Mutating a nanobody against a HigA family antidote protein

The target was a bacterial addiction module antidote protein of the HigA family: MAQLPPITPGELLSEEFLEPMGITPYRLAKEIGVPLTRIGAILKQGRSITADTDLRLCRFFGLSEGYWLRAQALHDLVVQRRQIADQLERIHPHQPATV

The starting nanobody, numbered sequentially along its chain rather than by an antibody scheme, was: QVQLVESGGGLVQPGRSLRLSCAASGYTGGIPIMAWYRQAPGKQRELVASIFFRGSTYYADSVKGRFTISRDNGKNTVYLQMNSLKPEDTAVYYCNVDFGAYWGQGTQVTVSS

In silico complex, binder last:
Amino acid sequence: MAQLPPITPGELLSEEFLEPMGITPYRLAKEIGVPLTRIGAILKQGRSITADTDLRLCRFFGLSEGYWLRAQALHDLVVQRRQIADQLERIHPHQPATV
Amino acid sequence: QVQLVESGGGLVQPGRSLRLSCAASGYTGGIPIMAWYRQAPGKQRELVASIFFRGSTYYADSVKGRFTISRDNGKNTVYLQMNSLKPEDTAVYYCNVDFGAYWGQGTQVTVSS
């Protein structure tokens, strides 16, 4: 059984927000004051979410600031962890003096 | 201030079930995503399951078919139904809101004969 990849910010935006709400990428771009090409790149090409875009999307959808940046970070960490798991096992955690 | 209160952990025998609950308070509006992570001794904290406001879910491969995440949006509460528990499920389970923004204190789940 193939393991499903973690959701990207673009997939999240499309599947959990735009499609259920009936909001087109064109309307979204107008409402948050960004070029349509930015929205298109996020949706189709997996373009990274910037702080500027996060704040605008969060304002429009009523989300806690950083929502999209945190989703992006989670996706990237899960993907990278799968790729470098063996290398991470060779790194020994630093023990704090007061732990 | 956002607070997460977890419950439902405990010691159980292999093959048994537990249901974890996590109630969120102090969050304004609907919570976009709620999740369960777990951390076994000497291992990294890992995502177990997540659920979005509209019900879309994700599961780690190790728990697919055995664990079910659900939420009650009216109560801002997320649940993890853990069936067919195995010793490798032993860990501290953490409730998480907003992709790591807010965390509970954790609840211990121990699966041992």
């Amino acid at each position: 059984m193939a393991q499903l990849p973690p959701i990207t910010p673009g997939e999240l935006l499309s599947e959990e927000f735009l499609e259920p709400m009936g909001i087109t990428p064109y309307r979204l771009a107008k409402e948050i004051g960004v070029p349509l090409t930015r929205i298109g790149a996020i949706l189709k090409q997996g373009r990274s979410i910037t702080a500027d875009t996060d704040l605008r999307l969060c304002r429009f959808f009523g989300l806690s600031e950083g929502y999209w940046l945190r989703a992006q970070a989670l996706h990237d960490l899960v993907v990278q962890r799968r790729q470098i798991a063996d290398q991470l096992e060779r790194i020994h955690p630093h023990q704090p003096a007061t732990v | 201030q956002v607070q997460l209160v977890e419950s439902g952990g405990g010691l159980v025998q292999p093959g048994r079930s537990l249901r974890l609950s996590c109630a969120a308070s102090g969050y304004t509006g609907g919570i976009p995503i709620m999740a369960w992570y777990r951390q076994a001794p000497g291992k990294q904290r890992e995502l177990v399951a997540s659920i979005f406001f509209r019900g879309s879910t994700y599961y780690a491969d190790s728990v697919k078919g055995r664990f079910t995440i659900s939420r009650d949006n009216g109560k801002n509460t997320v649940y993890l139904q853990m069936n067919s528990l195995k010793p490798e499920d032993t860990a501290v389970y953490y409730c998480n809101v907003d992709f790591g923004a807010y965390w509970g204190q954790g609840t211990q789940v121990t699966v041992s004969s």

All structures here were predicted, and all binding outcomes were computed from their interfaces rather than measured.

The first variant changed the nanobody's phenylalanine 99 to isoleucine, in the CDR3 loop, and this seemed to leave predicted affinity for the target lower. The mutation traded a flat aromatic ring for a smaller, branched side chain. Neither version could be placed reliably on the target, so no particular contact could be blamed. The starting design remained the template, the best design so far and the base for the next mutation.

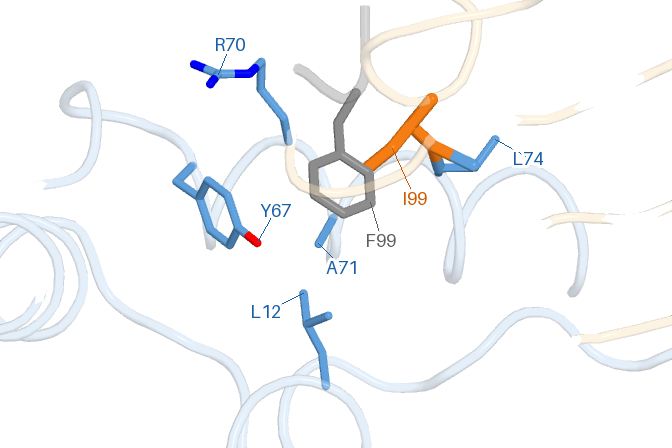
Phenylalanine 99 to isoleucine, with the old side chain in gray, the new one in orange, and target residues Leu12, Tyr67, Arg70, Ala71 and Leu74 in blue. In every panel, a dashed line is a polar contact in that particular model; a bond that most other predictions lack is treated as absent in the text.

With arginine 54 changed to isoleucine in CDR2, the nanobody was predicted to engage the target less well than the template did. A long, positively charged side chain had become a compact hydrophobic one. The binding position was still too uncertain to explain the loss, and the mutation was dropped.

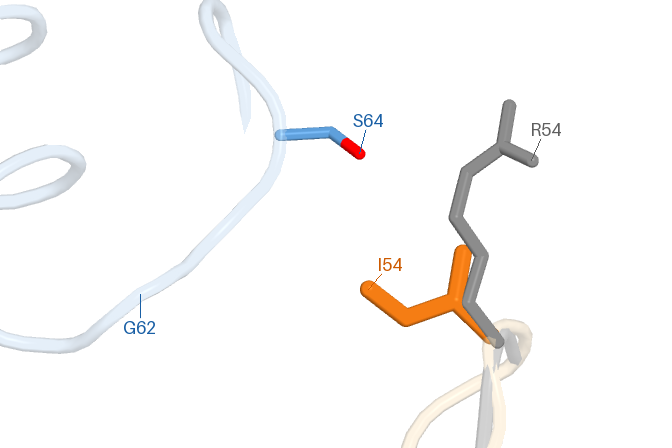
Arginine 54 to isoleucine, with the old binder laid onto the new pose and target residues Gly62 and Ser64 shown.

When arginine 54 went to glycine, modelled binding was impaired. Glycine removes the side chain altogether and gives the backbone more freedom. Without a dependable picture of the complex, there was no telling whether either effect mattered. The template kept Arg54.

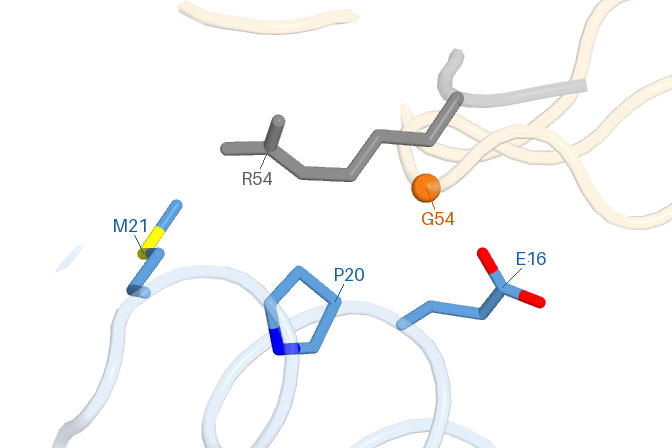
Arginine 54 to glycine, shown with target residues Glu16, Pro20 and Met21.

The model suggested that changing arginine 54 to tyrosine left the interface about as strong as before. Tyrosine is uncharged, but like arginine it is large and can form hydrogen bonds. The nanobody's placement remained unresolved, and the template stayed as it was.

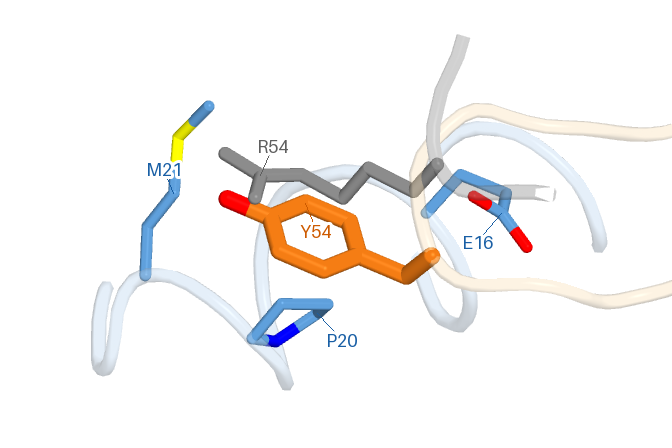
Arginine 54 to tyrosine, shown with target residues Glu16, Pro20 and Met21.

Changing arginine 54 to aspartate appeared to lower predicted affinity, and this variant was set aside. It shortened the side chain and reversed its charge, again with no trustworthy contacts to inspect. Since only tyrosine had matched arginine, one tentative reading was that size mattered more here than positive charge.

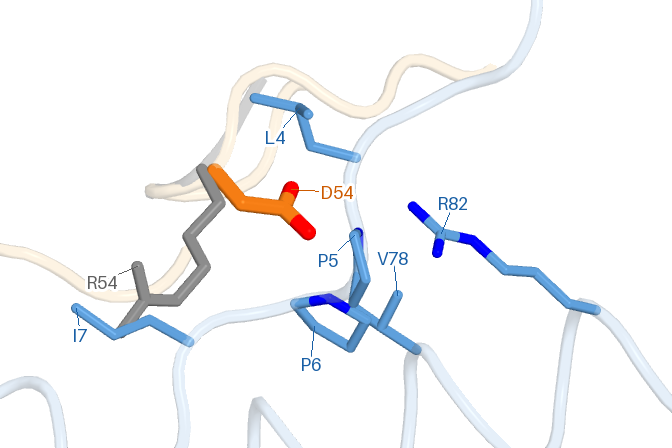
Arginine 54 to aspartate, with the old binder laid onto the new pose and target residues Leu4, Pro5, Pro6, Ile7, Val78 and Arg82 shown.

With serine 56 changed to arginine, also in CDR2, the nanobody was predicted to engage the target better than the template did. The serine version had lacked a well-defined binding position, but this one had one. Arg56 lay against the target's Ile7 and formed salt bridges with its Glu11 and Glu15.

Those glutamates sit about a turn apart on a helix, so their negative charges face the same way. Arginine probably suited the site because its charged tip could reach them while its long stem rested on a hydrophobic neighbor, which a short, neutral serine could hardly do. This variant became the template.

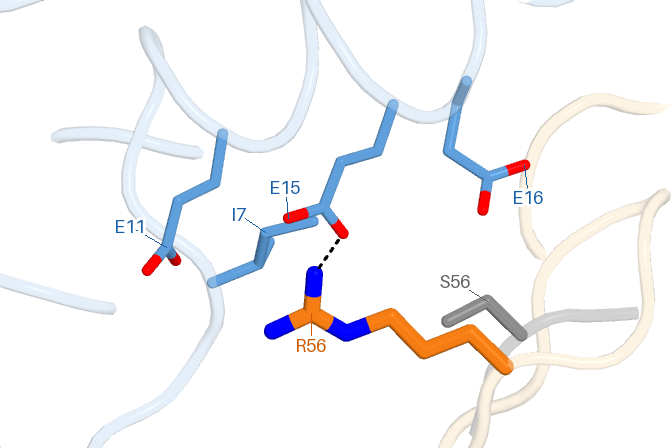
Serine 56 to arginine, shown with target residues Ile7, Glu11, Glu15 and Glu16.

When phenylalanine 99 to isoleucine was tried on this new template, computed binding was impaired. Phe99 had nestled among the target's Leu12, Tyr67, Arg70, Ala71 and Leu74, with a backbone hydrogen bond to Arg70. Isoleucine kept that bond and the packing against Arg70 and Ala71, but lost Leu12, Tyr67 and Leu74. It was apparently too small to span the patch, and a new hydrogen bond from the nanobody's Tyr102 to the target's Ser64 did not make up the difference. Phe99 stayed.

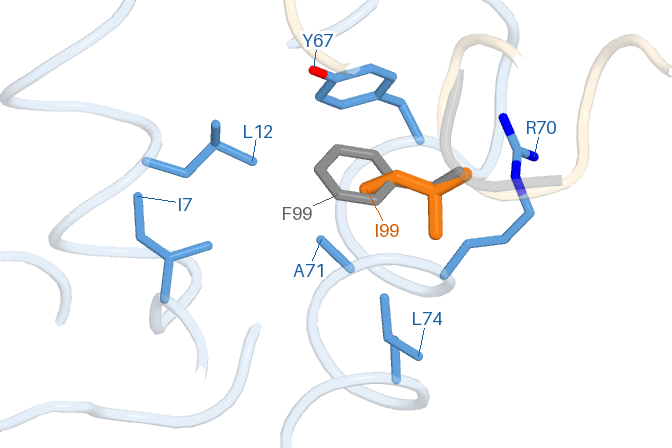
Phenylalanine 99 to isoleucine, shown with target residues Ile7, Leu12, Tyr67, Arg70, Ala71 and Leu74.

According to the model, alanine 101 to proline in CDR3 weakened the interface. Alanine had only grazed the target's Ser64 and Arg70, and proline grazed Arg70 alone. In CDR1, the nanobody's Pro32 also lost its packing against the target's Tyr67. Proline restricts the backbone, so it may have disturbed how the neighboring loops sat together. The mutation was not kept.

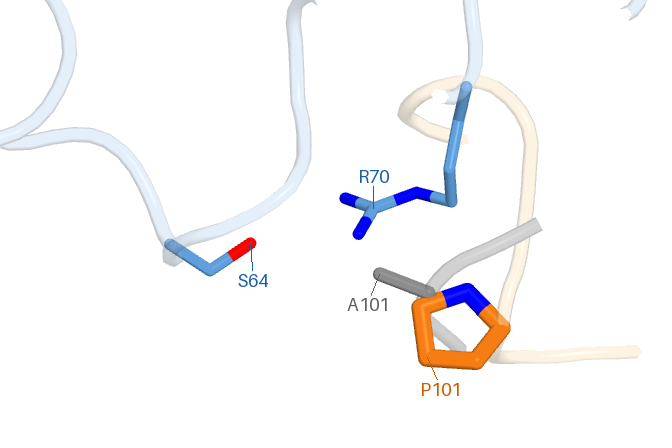
Alanine 101 to proline, shown with target residues Ser64 and Arg70.

Glycine 29 to arginine, in CDR1, seemed to leave predicted affinity where it was. Glycine had made no consistent contact, and arginine merely brushed the target's Phe61 and Leu63, hydrophobic residues that offered no opposite charge. Elsewhere, the nanobody's Lys64 came to rest against the target's Gln3. These additions apparently counted for little, and the template was unchanged.

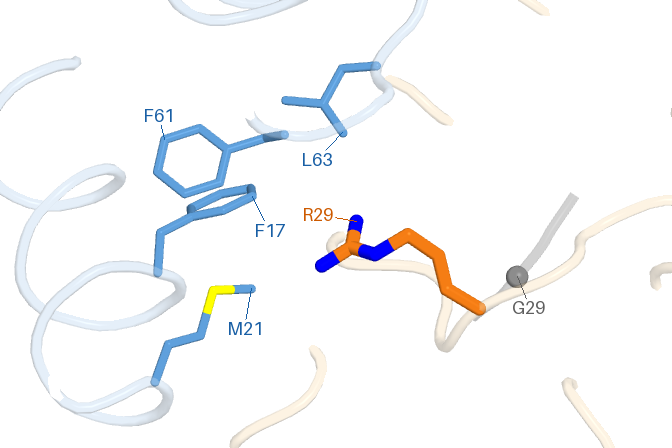
Glycine 29 to arginine, shown with target residues Phe17, Met21, Phe61 and Leu63.

With glycine 100 changed to leucine in CDR3, the target was engaged less well in the model than it was by the template. A faint contact with the target's Arg70 gave way to a faint one with its Leu74, so the added bulk bought little packing. The contacts did not explain the decline, though the loop may have relied on glycine's flexibility. Gly100 was retained.

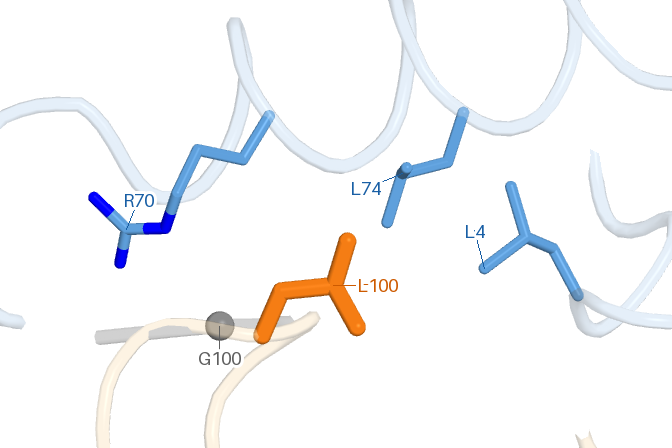
Glycine 100 to leucine, shown with target residues Leu4, Arg70 and Leu74.

When phenylalanine 52 went to leucine in CDR2, predicted binding improved. Phenylalanine had pressed against the target's Ile7, Leu12 and Glu16, whereas leucine kept Ile7 and Glu16 and gave up Leu12. Meanwhile, the nanobody's Tyr58 and Lys64 gained packing against the target's Gln3. The smaller hydrophobic side chain may have let the nanobody settle more comfortably against the target's N-terminal stretch, repaying a local loss farther away. Leu52 joined Arg56 in the template.

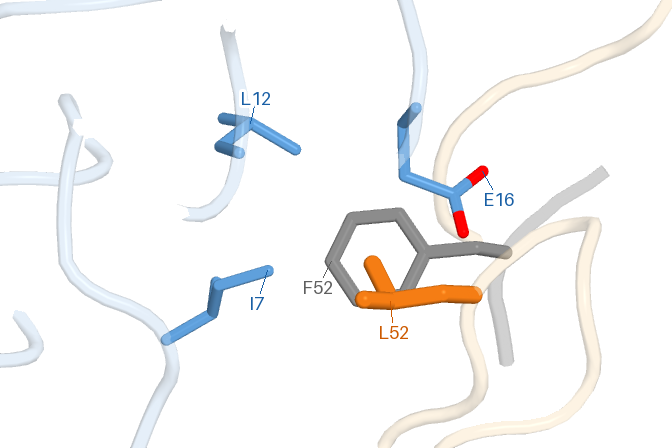
Phenylalanine 52 to leucine, shown with target residues Ile7, Leu12 and Glu16.

The model indicated that isoleucine 33 to threonine, in CDR1, strengthened the interface greatly. Isoleucine had scarcely reached the target's Tyr67, while threonine formed a hydrogen bond with it. The loop's other contacts shifted too: the nanobody's Ile31 now leaned on the target's Phe17, and the nanobody's Pro32 no longer packed against the target's Phe17 or Tyr67.

Threonine is branched like isoleucine, but it is smaller and carries a hydroxyl group. Giving the tyrosine a polar partner was a plausible source of the gain, although its effect could not be separated from the repacking nearby. Thr33 was carried forward in the template.

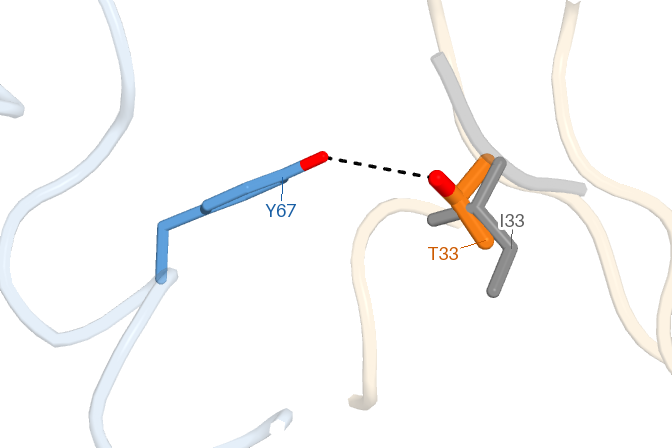
Isoleucine 33 to threonine, shown with target residue Tyr67.

Phenylalanine 99 to glutamine appeared to leave predicted affinity far lower. Glutamine preserved the backbone hydrogen bond to the target's Arg70 and lay against Tyr67 and Ala71, but the ring's packing with Leu12, Arg70 and Leu74 disappeared. The nanobody's Ile31 also came off the target's Phe17, and its Tyr58 lost a hydrogen bond to the target's Arg82.

In exchange, the nanobody's Pro32 returned to the target's Phe17 and its Tyr102 hydrogen bonded to the target's Ser64, which was not enough. Together with the isoleucine results, this suggested that the patch favored a broad hydrophobic ring. The template kept Phe99.

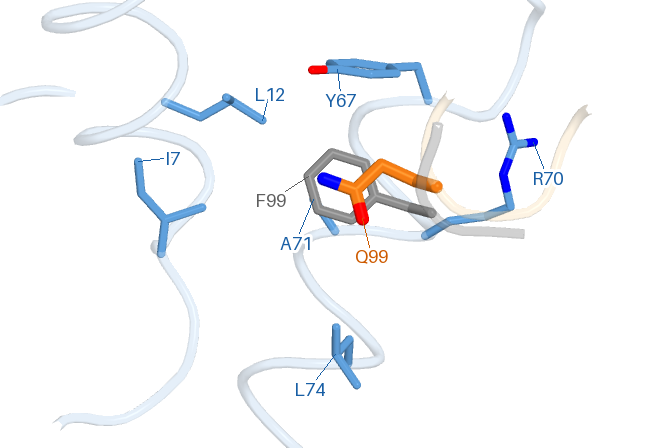
Phenylalanine 99 to glutamine, shown with target residues Ile7, Leu12, Tyr67, Arg70, Ala71 and Leu74.

With arginine 54 changed to tyrosine on the current template, the nanobody was expected to engage the target about as well as before. Either residue made a backbone hydrogen bond to the target's Glu16 and rested against Glu16 and Pro20. Arginine had formed no salt bridge here, so tyrosine could probably do the same job through bulk alone. That fitted the poorer predictions for the smaller isoleucine, glycine and aspartate, though those came from an earlier template. Arg54 stayed.

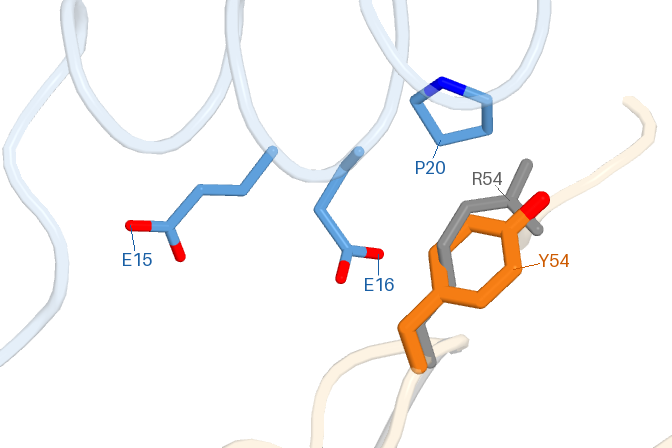
Arginine 54 to tyrosine, shown with target residues Glu15, Glu16 and Pro20.

When tyrosine 58 went to isoleucine in CDR2, modelled binding was severely impaired. Tyrosine had stretched along the target's Gln3, Pro5 and Pro6 and hydrogen bonded to its Arg82. Isoleucine held on to Pro6 alone. Other nanobody residues suffered as well: Leu47 lost its packing with the target's Leu74, Arg56 its packing with the target's Leu4, and Asp61 its salt bridge to the target's Arg82.

Aromatic rings stack well against prolines, and tyrosine adds a hydroxyl at its far end. Isoleucine offers neither feature, and the spread of the losses suggested that Tyr58 helped seat this whole side of the nanobody. The variant was discarded.

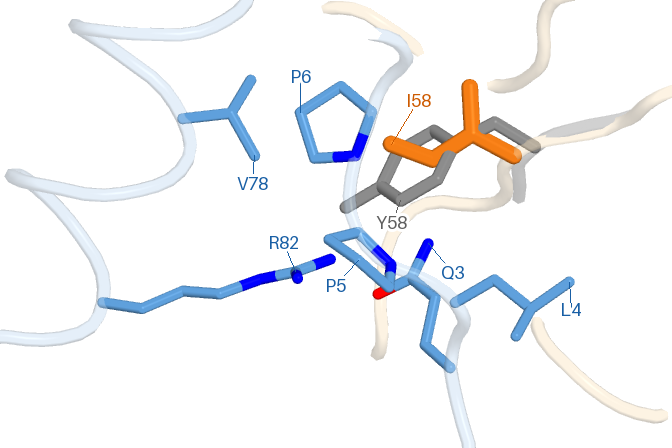
Tyrosine 58 to isoleucine, shown with target residues Gln3, Leu4, Pro5, Pro6, Val78 and Arg82.

In the model, tyrosine 102 to histidine at the end of CDR3 left the strength of the interface essentially intact. Tyrosine had only skimmed the target's Ser64, and histidine made no lasting contact. There was probably little to lose at this peripheral position, and the template kept its tyrosine.

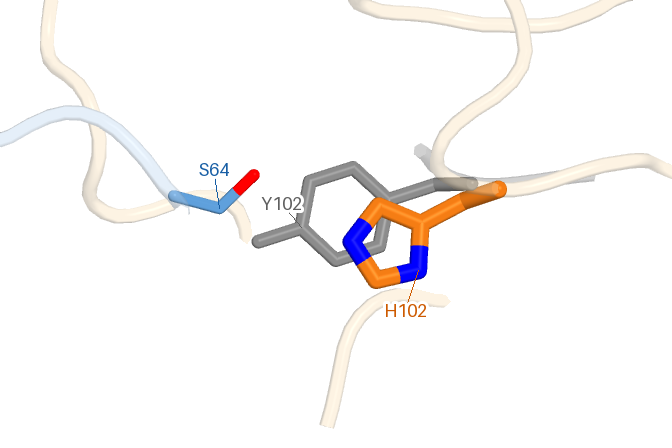
Tyrosine 102 to histidine, shown with target residue Ser64.

Phenylalanine 53 to tyrosine, in CDR2, seemed to leave predicted affinity about where it was. Both residues met the target through a backbone hydrogen bond to Glu16, and the added hydroxyl found no target partner. A contact made by the main chain would be expected to survive so modest a change. The mutation was not adopted.

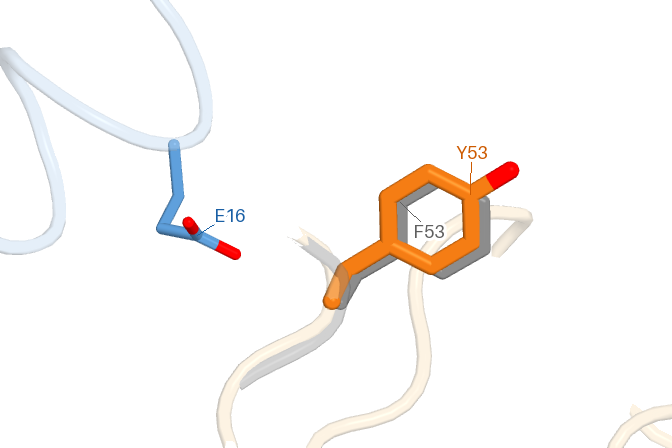
Phenylalanine 53 to tyrosine, shown with target residue Glu16.

The best design overall combined serine 56 to arginine, phenylalanine 52 to leucine and isoleucine 33 to threonine. It had a confidently modelled interface and was predicted to bind far better than the starting nanobody.

Its sequence was: QVQLVESGGGLVQPGRSLRLSCAASGYTGGIPTMAWYRQAPGKQRELVASILFRGRTYYADSVKGRFTISRDNGKNTVYLQMNSLKPEDTAVYYCNVDFGAYWGQGTQVTVSS

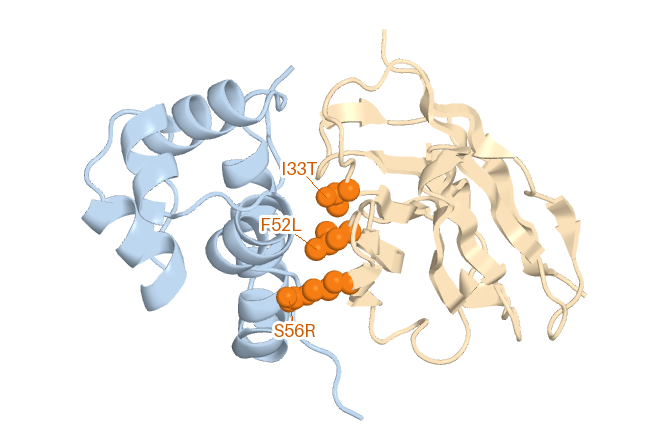
The whole final complex, with the target in pale blue, the binder in pale orange and the side chains that differ from the start as orange spheres.

For this target, the predictions favored a binder with aromatic anchors at positions 99 and 58. Phe99 covered the target's helical patch of Leu12, Tyr67, Arg70, Ala71 and Leu74, while Tyr58 lay along the target's N-terminal prolines and reached its Arg82. They also favored a long, positive side chain at 56 for the target's Glu11 and Glu15, a small hydrogen bonding one at 33 for its Tyr67, and leucine over a bulkier ring at 52, beside its Ile7 and Glu16. Position 54 appeared to need a large side chain, with arginine and tyrosine serving equally. The nanobody's framework residues Leu47, Asp61 and Lys64 made contacts too, although no mutation tested them directly.

The changes most clearly disfavored by the predictions were those that removed the ring at 58 or 99. Smaller residues at 54, leucine at 100 and proline at 101 also lowered predicted binding, while the mutations tried at 29, 53 and 102, where the side chains had little hold on the target, offered no computed advantage.